# Side-chain changes in a minibinder against an integron-associated effector binding protein

The target is an integron-associated effector binding domain protein from Bacillales, possibly one domain of the full protein. Its binding site spans helices, strands and loops, mixing aromatic and aliphatic side chains with several glutamates.

Target sequence: MSEQNVVNIENLWTTRTERLGNRLLIGVQNQLPQSYEEEQQLFATLEARRSEIQNLTMDNNTYMVIHDDGSRMTVARLVSRVSDVPAGMVSLALPEEEYAVFRFEEKYICTFWQYFCDHEHHQKYGINTVKARFETFNDTLQPNGITEIYYPKE

Starting 89-residue minibinder: MKRKMSKTQAVLVVKTKDGYKFQLPFETGENYGKIYTAKTLEEVIEIIKEKAKNAKPYPHLSGFYGKSFRPLFDDEDFNLEEIEIEFED

This is the structural model for those sequences.
Amino acid sequence: MSEQNVVNIENLWTTRTERLGNRLLIGVQNQLPQSYEEEQQLFATLEARRSEIQNLTMDNNTYMVIHDDGSRMTVARLVSRVSDVPAGMVSLALPEEEYAVFRFEEKYICTFWQYFCDHEHHQKYGINTVKARFETFNDTLQPNGITEIYYPKE
Amino acid sequence: MKRKMSKTQAVLVVKTKDGYKFQLPFETGENYGKIYTAKTLEEVIEIIKEKAKNAKPYPHLSGFYGKSFRPLFDDEDFNLEEIEIEFED
């Protein structure tokens, strides 16, 4: 067992601000998953059907978007424009928005979400929990055990 | 791209005058946010191993609404320690 002195829970993540322009996404959507397996199924479905998506950009991120006031999840890829949406997929537009981006080691993901169950912590960081938020997945972050969460600012 | 998640989770443990307090981030349902206590670090590790036997990697968001991890974080975070666990599969 590894032991490490963590004096302040907020030292587990770093935060930066990014303003992102409009993002057009195509992917698969369901109600918010209630298990790891349900979450993984969305990713697996998207990957199996990725070649059906037209107008993919050079952006290699998979976006896991929590939206509709936290009730739905869409796992999607960035497109330059929406033309034909494959049957059983959806398009999702994220408007231009300023984000607080939290970066931390993935092993703290549960602690991160539990910390942000508190409205006072939302207020402390100036984040909006009604607007869509997302996590990005790519060949750099997760293979190195790193996570980035994009929370829109108030 | 396949979702690639660490199979490692960190359990944060508060060392107190009388022992240790901790919560298990992989627990859901009725046990979500439950505070465990133990007198020794060895006992902490035993409880974590027992509770983790059938646990799965934590899903991104399910189980957290309306529950608080805050009692542990509200108790003056003196002498926090980290214990890593690895999930099978």
């Amino acid at each position: 067992m590894s032991e490490q002195n963590v004096v302040n829970i907020e030292n587990l993540w770093t935060t930066r601000t990014e303003r992102l322009g409009n993002r057009l996404l195509i992917g698969v959507q369901n109600q918010l998953p209630q298990s790891y397996e349900e979450e993984q199924q969305l990713f697996a479905t998207l990957e199996a059907r990725r070649s059906e998506i037209q107008n993919l950009t050079m952006d290699n991120n998979t976006y896991m978007v929590i939206h509709d006031d936290g009730s739905r999840m869409t796992v999607a890829r960035l497109v330059s424009r929406v033309s034909d949406v494959p049957a059983g997929m959806v398009s999702l537009a994220l408007p231009e928005e300023e984000y607080a981006v939290f970066r931390f080691e993935e092993k703290y993901i549960c602690t991160f979400w539990q910390y942000f169950c508190d409205h006072e912590h939302h207020q402390k960081y100036g984040i909006n929990t009604v607007k869509a938020r997302f996590e990005t997945f790519n060949d750099t972050l997760q293979p190195n055990g790193i996570t980035e969460i994009y929370y829109p600012k108030e | 791209m396949k979702r690639k998640m660490s199979k490692t989770q960190a359990v944060l443990v508060v060392k107190t005058k009388d022992g240790y307090k901790f919560q298990l981030p992989f627990e859901t349902g009725e046990n979500y946010g439950k505070i465990y206590t133990a007198k020794t670090l060895e006992e902490v590790i035993e409880i974590i191993k027992e509770k983790a036997k059938n646990a799965k990697p934590y899903p991104h968001l399910s189980g957290f609404y309306g529950k608080s991890f805050r009692p542990l974080f509200d108790d003056e975070d003196f002498n926090l320690e980290e214990i890593e666990i690895e999930f099978e599969d």

All structures and binding effects here were computed, and none has been tested in the lab. Each variant was built on the running best. Residues belong to the binder unless marked as the target's.

## Q9L

Q9, in the first strand, only grazed target E106, K107, I109 and C110. With Q9L, the complex was predicted to hold together much as before. Leucine settled against target C110, apparently for little benefit, so Q9 stayed.

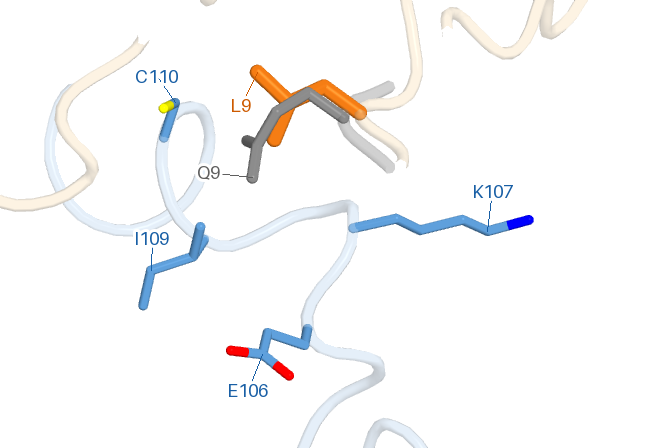
Q9L near target K107 and C110, with the old side chain gray, the new one orange and target residues blue. Each close-up shows one of several predicted models, with close polar atoms joined by dashes; the description keeps to bonds found in a majority of the models.

## R3L

R3, in the N-terminal loop, formed a salt bridge with target E39 and lay against target Q40, F43 and F137. In silico, the R3L variant's affinity was on par with the running best. Leucine contacted target F43, T62 and F137, perhaps repaying the lost salt bridge with nonpolar packing. It was not kept.

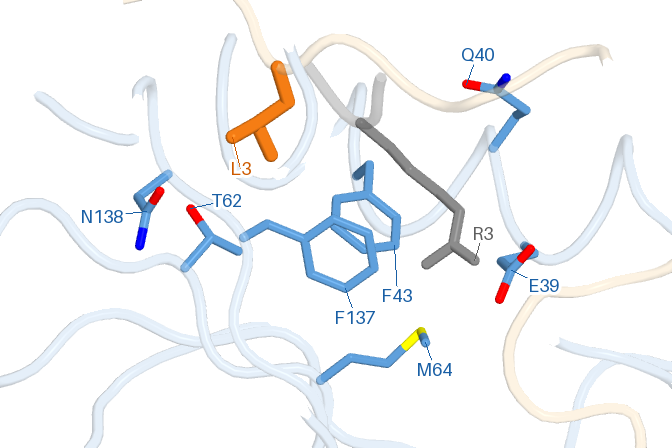
R3L among target E39, F43, T62 and F137.

## R3I

Isoleucine next replaced the same arginine, the partner of target E39. The R3I variant was a keeper, predicted to bind the target better. I3 met the same three residues as leucine had, but the pose shifted, and M5 left target Y36 for target E39, F43 and F137. Since leucine brought no gain, I suspect the β-branched shape mattered beyond hydrophobicity alone.

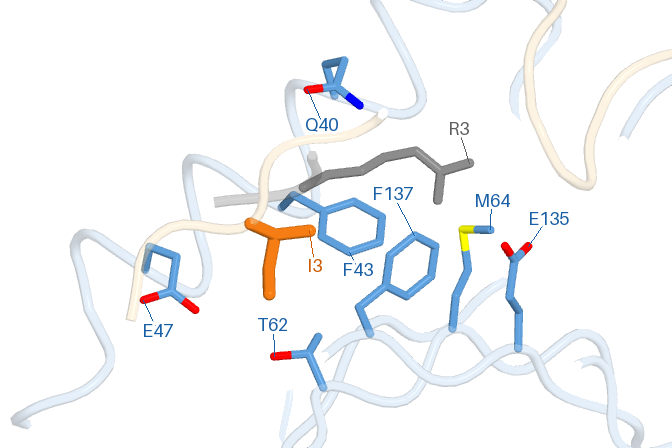
R3I beside target F43, T62 and F137.

## L61I

Loop residue L61 rested on target M64, I66 and W113, with a backbone hydrogen bond to target E39. The way I see it, L61I was a non-event for predicted binding. Isoleucine preserved those contacts and added target L32, suggesting that extra packing here was worth little. L61 stayed.

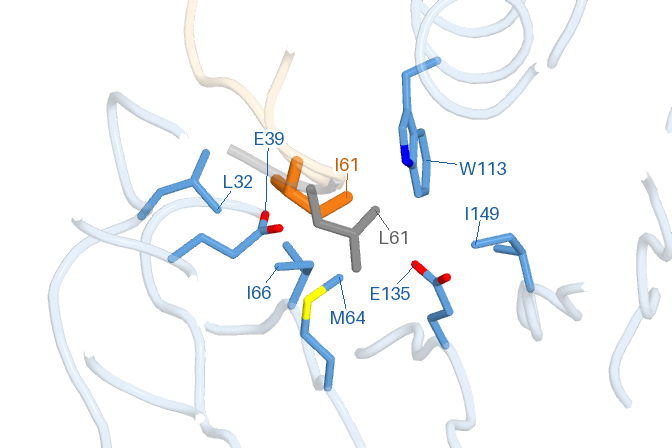
L61I with target L32, M64, I66 and W113.

## T8E

T8, in the first strand, made only glancing contact with target K107. Owing to T8E, the modelled complex weakened, and the mutation was dropped. Glutamate formed no salt bridge with that lysine. The contacts don't explain the loss, though threonine generally suits strands better.

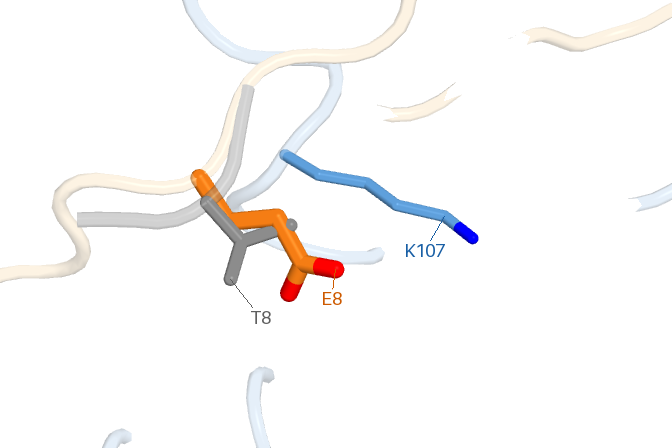
T8E next to target K107.

## F69Q

Loop residue F69 leaned on target Q114. The F69Q variant's computed affinity matched the running best. Glutamine contacted target C117 instead, so the ring seemed dispensable, but the mutation was not adopted.

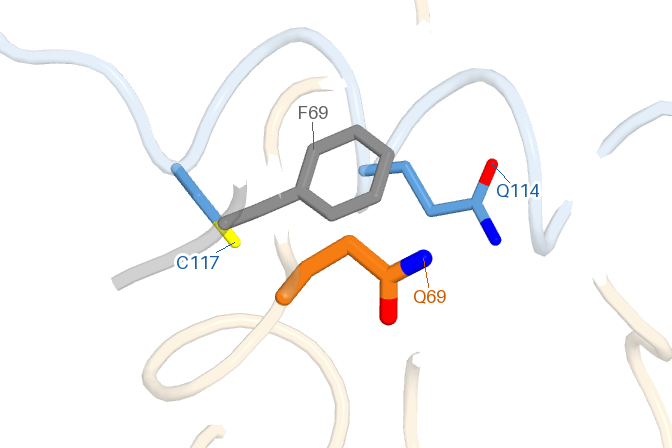
F69Q near target Q114 and C117.

## Y58F and H60F

Y58 touched target C110. In the same loop, H60 hydrogen-bonded to target E106 and E135, nestled against target M64, I109 and F137, and made backbone hydrogen bonds to target E39 and W113. The Y58F/H60F variant was one to drop, with worse predicted binding.

F58 kept its contact. F60 lay against target I109 and W113 but lost the bonds to target E106, E135 and W113. Phenylalanine's ring cannot donate hydrogen bonds as histidine's does, which is my preferred explanation, although neither mutation was tested alone.

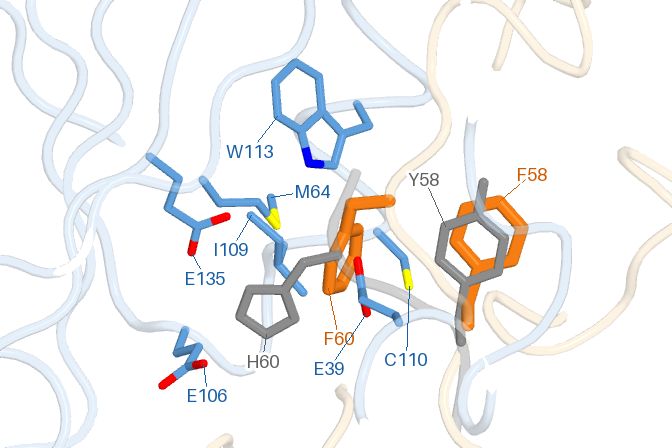
Y58F and H60F with target E106, C110, W113 and E135.

## Y32F

Loop residue Y32 just brushed target Q114. As I read it, Y32F made no difference to predicted binding. Phenylalanine had no stable target contact, so the hydroxyl probably contributed little. Y32 remained.

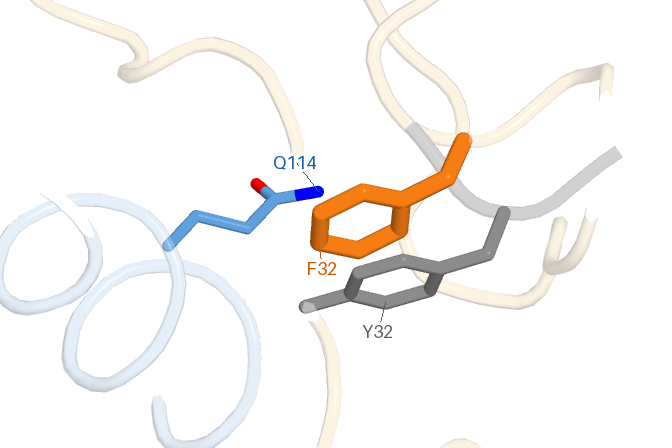
Y32F near target Q114.

## M1I and K2G

At the N-terminus, M1 made a backbone hydrogen bond to target E47 and touched target D139, while K2 skimmed target E47. With M1I and K2G, the modelled complex stayed as strong as before. Both new residues scarcely reached target E47, suggesting that this tip carried little load. Neither was kept.

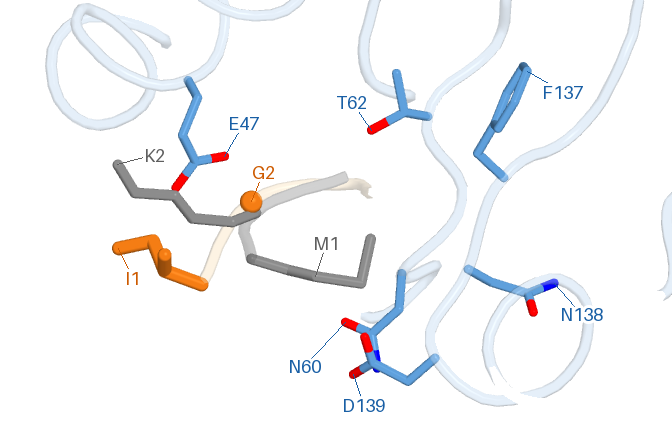
M1I and K2G near target E47 and D139.

## P57W

Loop residue P57 sat against target Y36. In silico, the P57W variant's affinity declined relative to the running best. Tryptophan went to target C110, while Y58 left that residue for target P33, Q34 and S35, and P59 lost target S35. Swapping a rigid proline for a bulky indole probably rearranged the loop, and P57 was retained.

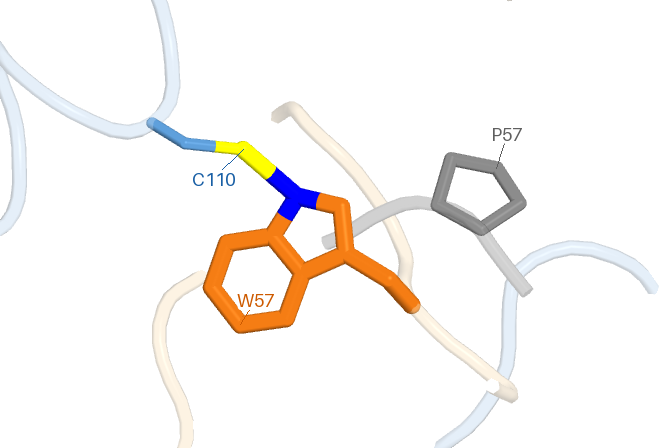
P57W near target C110, with the old binder laid onto the new pose.

## G63N

G63, in the same loop, lightly touched target L32. To my eye, G63N was neutral for modelled binding. Asparagine found no lasting partner, so a side chain here seemed tolerated but unhelpful. G63 stayed.

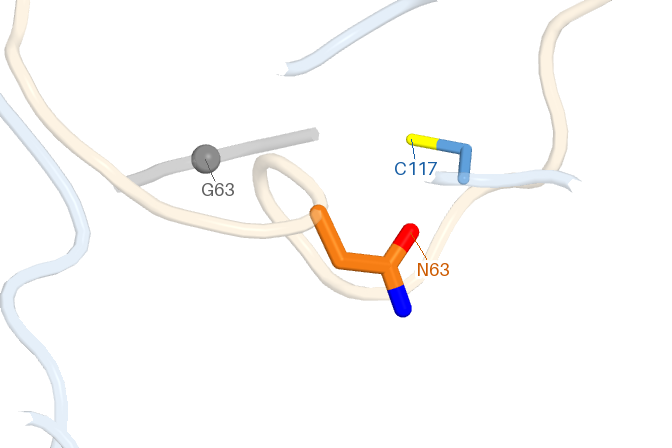
G63N near target C117, with the old binder laid onto the new pose.

## F64V

Neighbouring F64 had only marginal contact with target C117. After F64V, the complex was predicted to remain about as stable. Valine made no consistent contact and L12 lost target T111, neither at any evident cost. The running best kept F64.

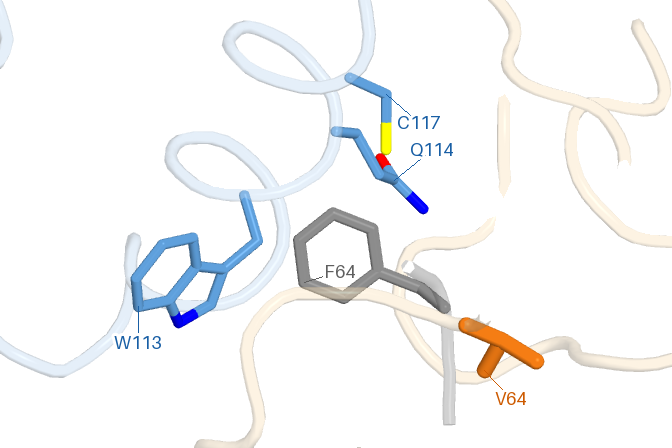
F64V with target W113, Q114 and C117.

## H60I and N79L

H60 linked target E106 and E135, whereas loop residue N79 hardly reached target Q4 and N5. The H60I/N79L variant's computed affinity fell below the running best, and it was discarded. I60 only grazed its surroundings, L79 stayed peripheral, and S6 lost its backbone hydrogen bond to target E106. Losing histidine's network is again the likely cause, though N79L cannot be excluded.

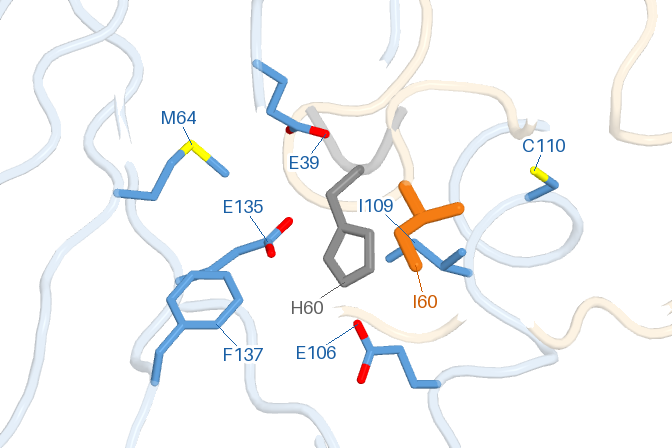
H60I among target E39, E106, I109 and E135.

## K7H and P25A

In separate loops, K7 rested on target Y36 and P25 on target C110. The K7H/P25A variant's predicted affinity dropped far below the running best, and it was set aside. The model could not place this binder reliably, so I can neither describe new contacts nor apportion the loss.

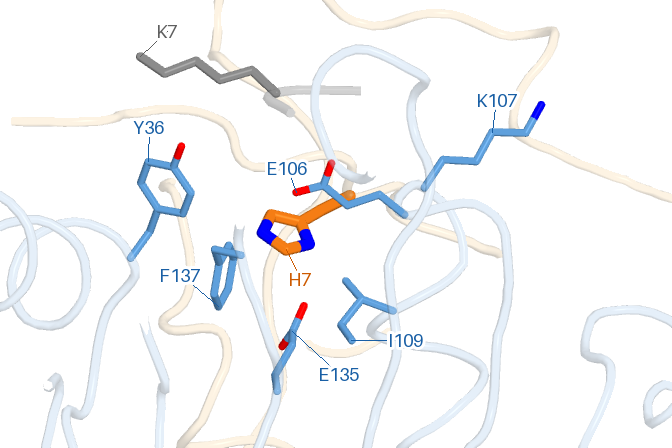
K7H near target Y36, E106 and K107, with the variant laid onto the earlier design's pose.

## I45V and F78K

I45, in the first helix, had no persistent target contact, and loop residue F78 lay against target V7. The I45V/F78K variant was a keeper, expected to bind better, and both mutations joined R3I.

V45 remained off the interface, while K78 made a backbone-to-backbone hydrogen bond with target V7. Pairing with the target's N-terminal stretch may have helped, but that bond does not require lysine, and the two mutations were never separated.

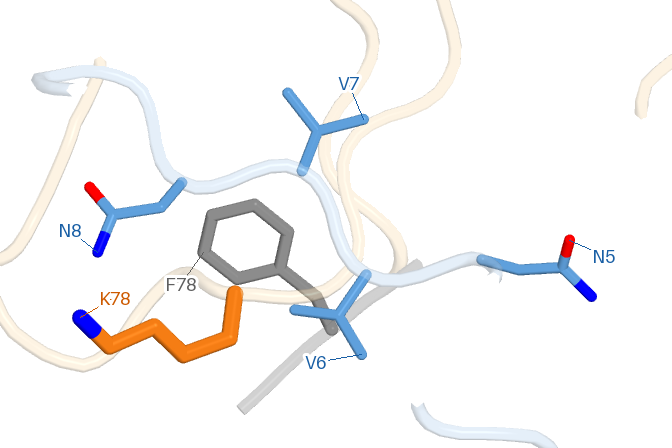
F78K alongside target N5, V6, V7 and N8.

## R70Q and L80A

Loop residue R70 had no regular partner on the target, while L80, in the fourth strand, touched target V7. The way I see it, R70Q/L80A was a wash for predicted binding. Q70 stayed unengaged, and A80 and K78 made backbone-to-backbone hydrogen bonds with target V7 and I9, respectively. These may merely have offset leucine's lost packing. Neither mutation was carried forward.

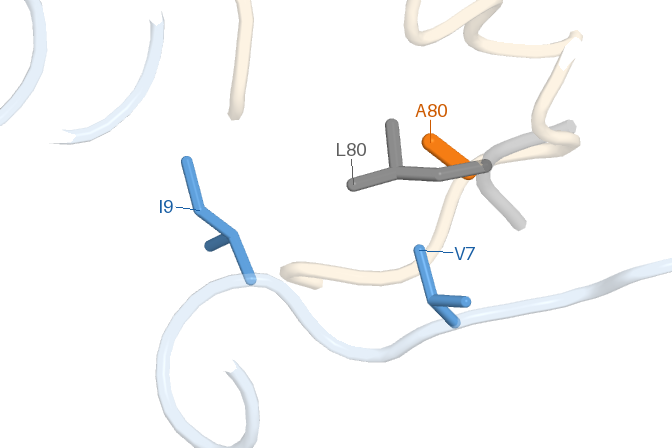
L80A near target V7 and I9.

## L61S

In the running best, L61 contacted target P33 and made its backbone hydrogen bond to target E39. Owing to L61S, the modelled complex strengthened, and the mutation was kept.

Serine retained the backbone bond, added a side-chain hydrogen bond to target E39 and touched target M64. Elsewhere, I3, Q9 and K56 picked up target T62, C110 and Y36, respectively. A small donor plausibly suits this glutamate, offering something neither leucine nor isoleucine could.

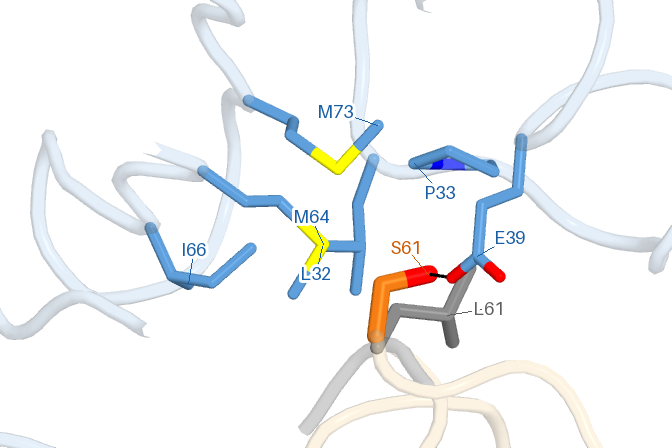
L61S with target P33, E39 and M64.

## The design with R3I, I45V, L61S and F78K

The overall best carried these four mutations. Its predicted binding was far better than the start's, and its interface was modelled with confidence.

Final sequence: MKIKMSKTQAVLVVKTKDGYKFQLPFETGENYGKIYTAKTLEEVVEIIKEKAKNAKPYPHSSGFYGKSFRPLFDDEDKNLEEIEIEFED

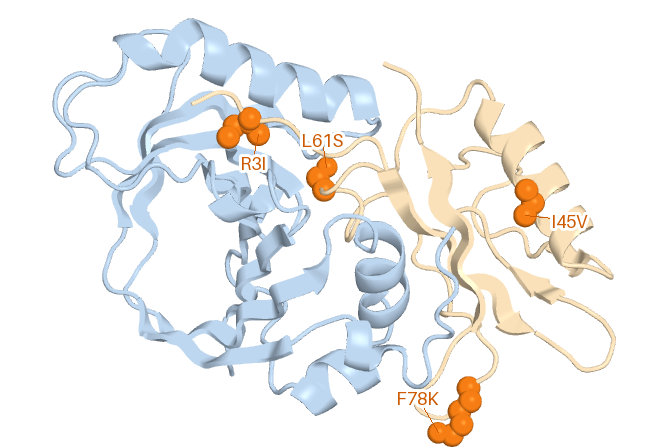
The final complex, with the target pale blue, the binder pale orange and side chains that differ from the start as orange spheres.

## What this target wants from a binder

The predictions favored hydrogen-bond donors facing the target's glutamates: histidine at 60 for target E106 and E135, and serine at 61 for target E39. Against target F43 and F137, they favored isoleucine at 3, with M5 alongside. V45 and K78 were favored as a pair. The final model also had A10, E82 and E84 engaging target K107, though those positions were never varied.

The predictions argued against tryptophan at 57 and glutamate at 8. Paired mutations also suggested avoiding nonpolar replacements for H60 and, especially, K7H with P25A. Substitutions tried at 1, 2, 9, 32, 63, 64, 69, 70 and 80 changed predicted binding little.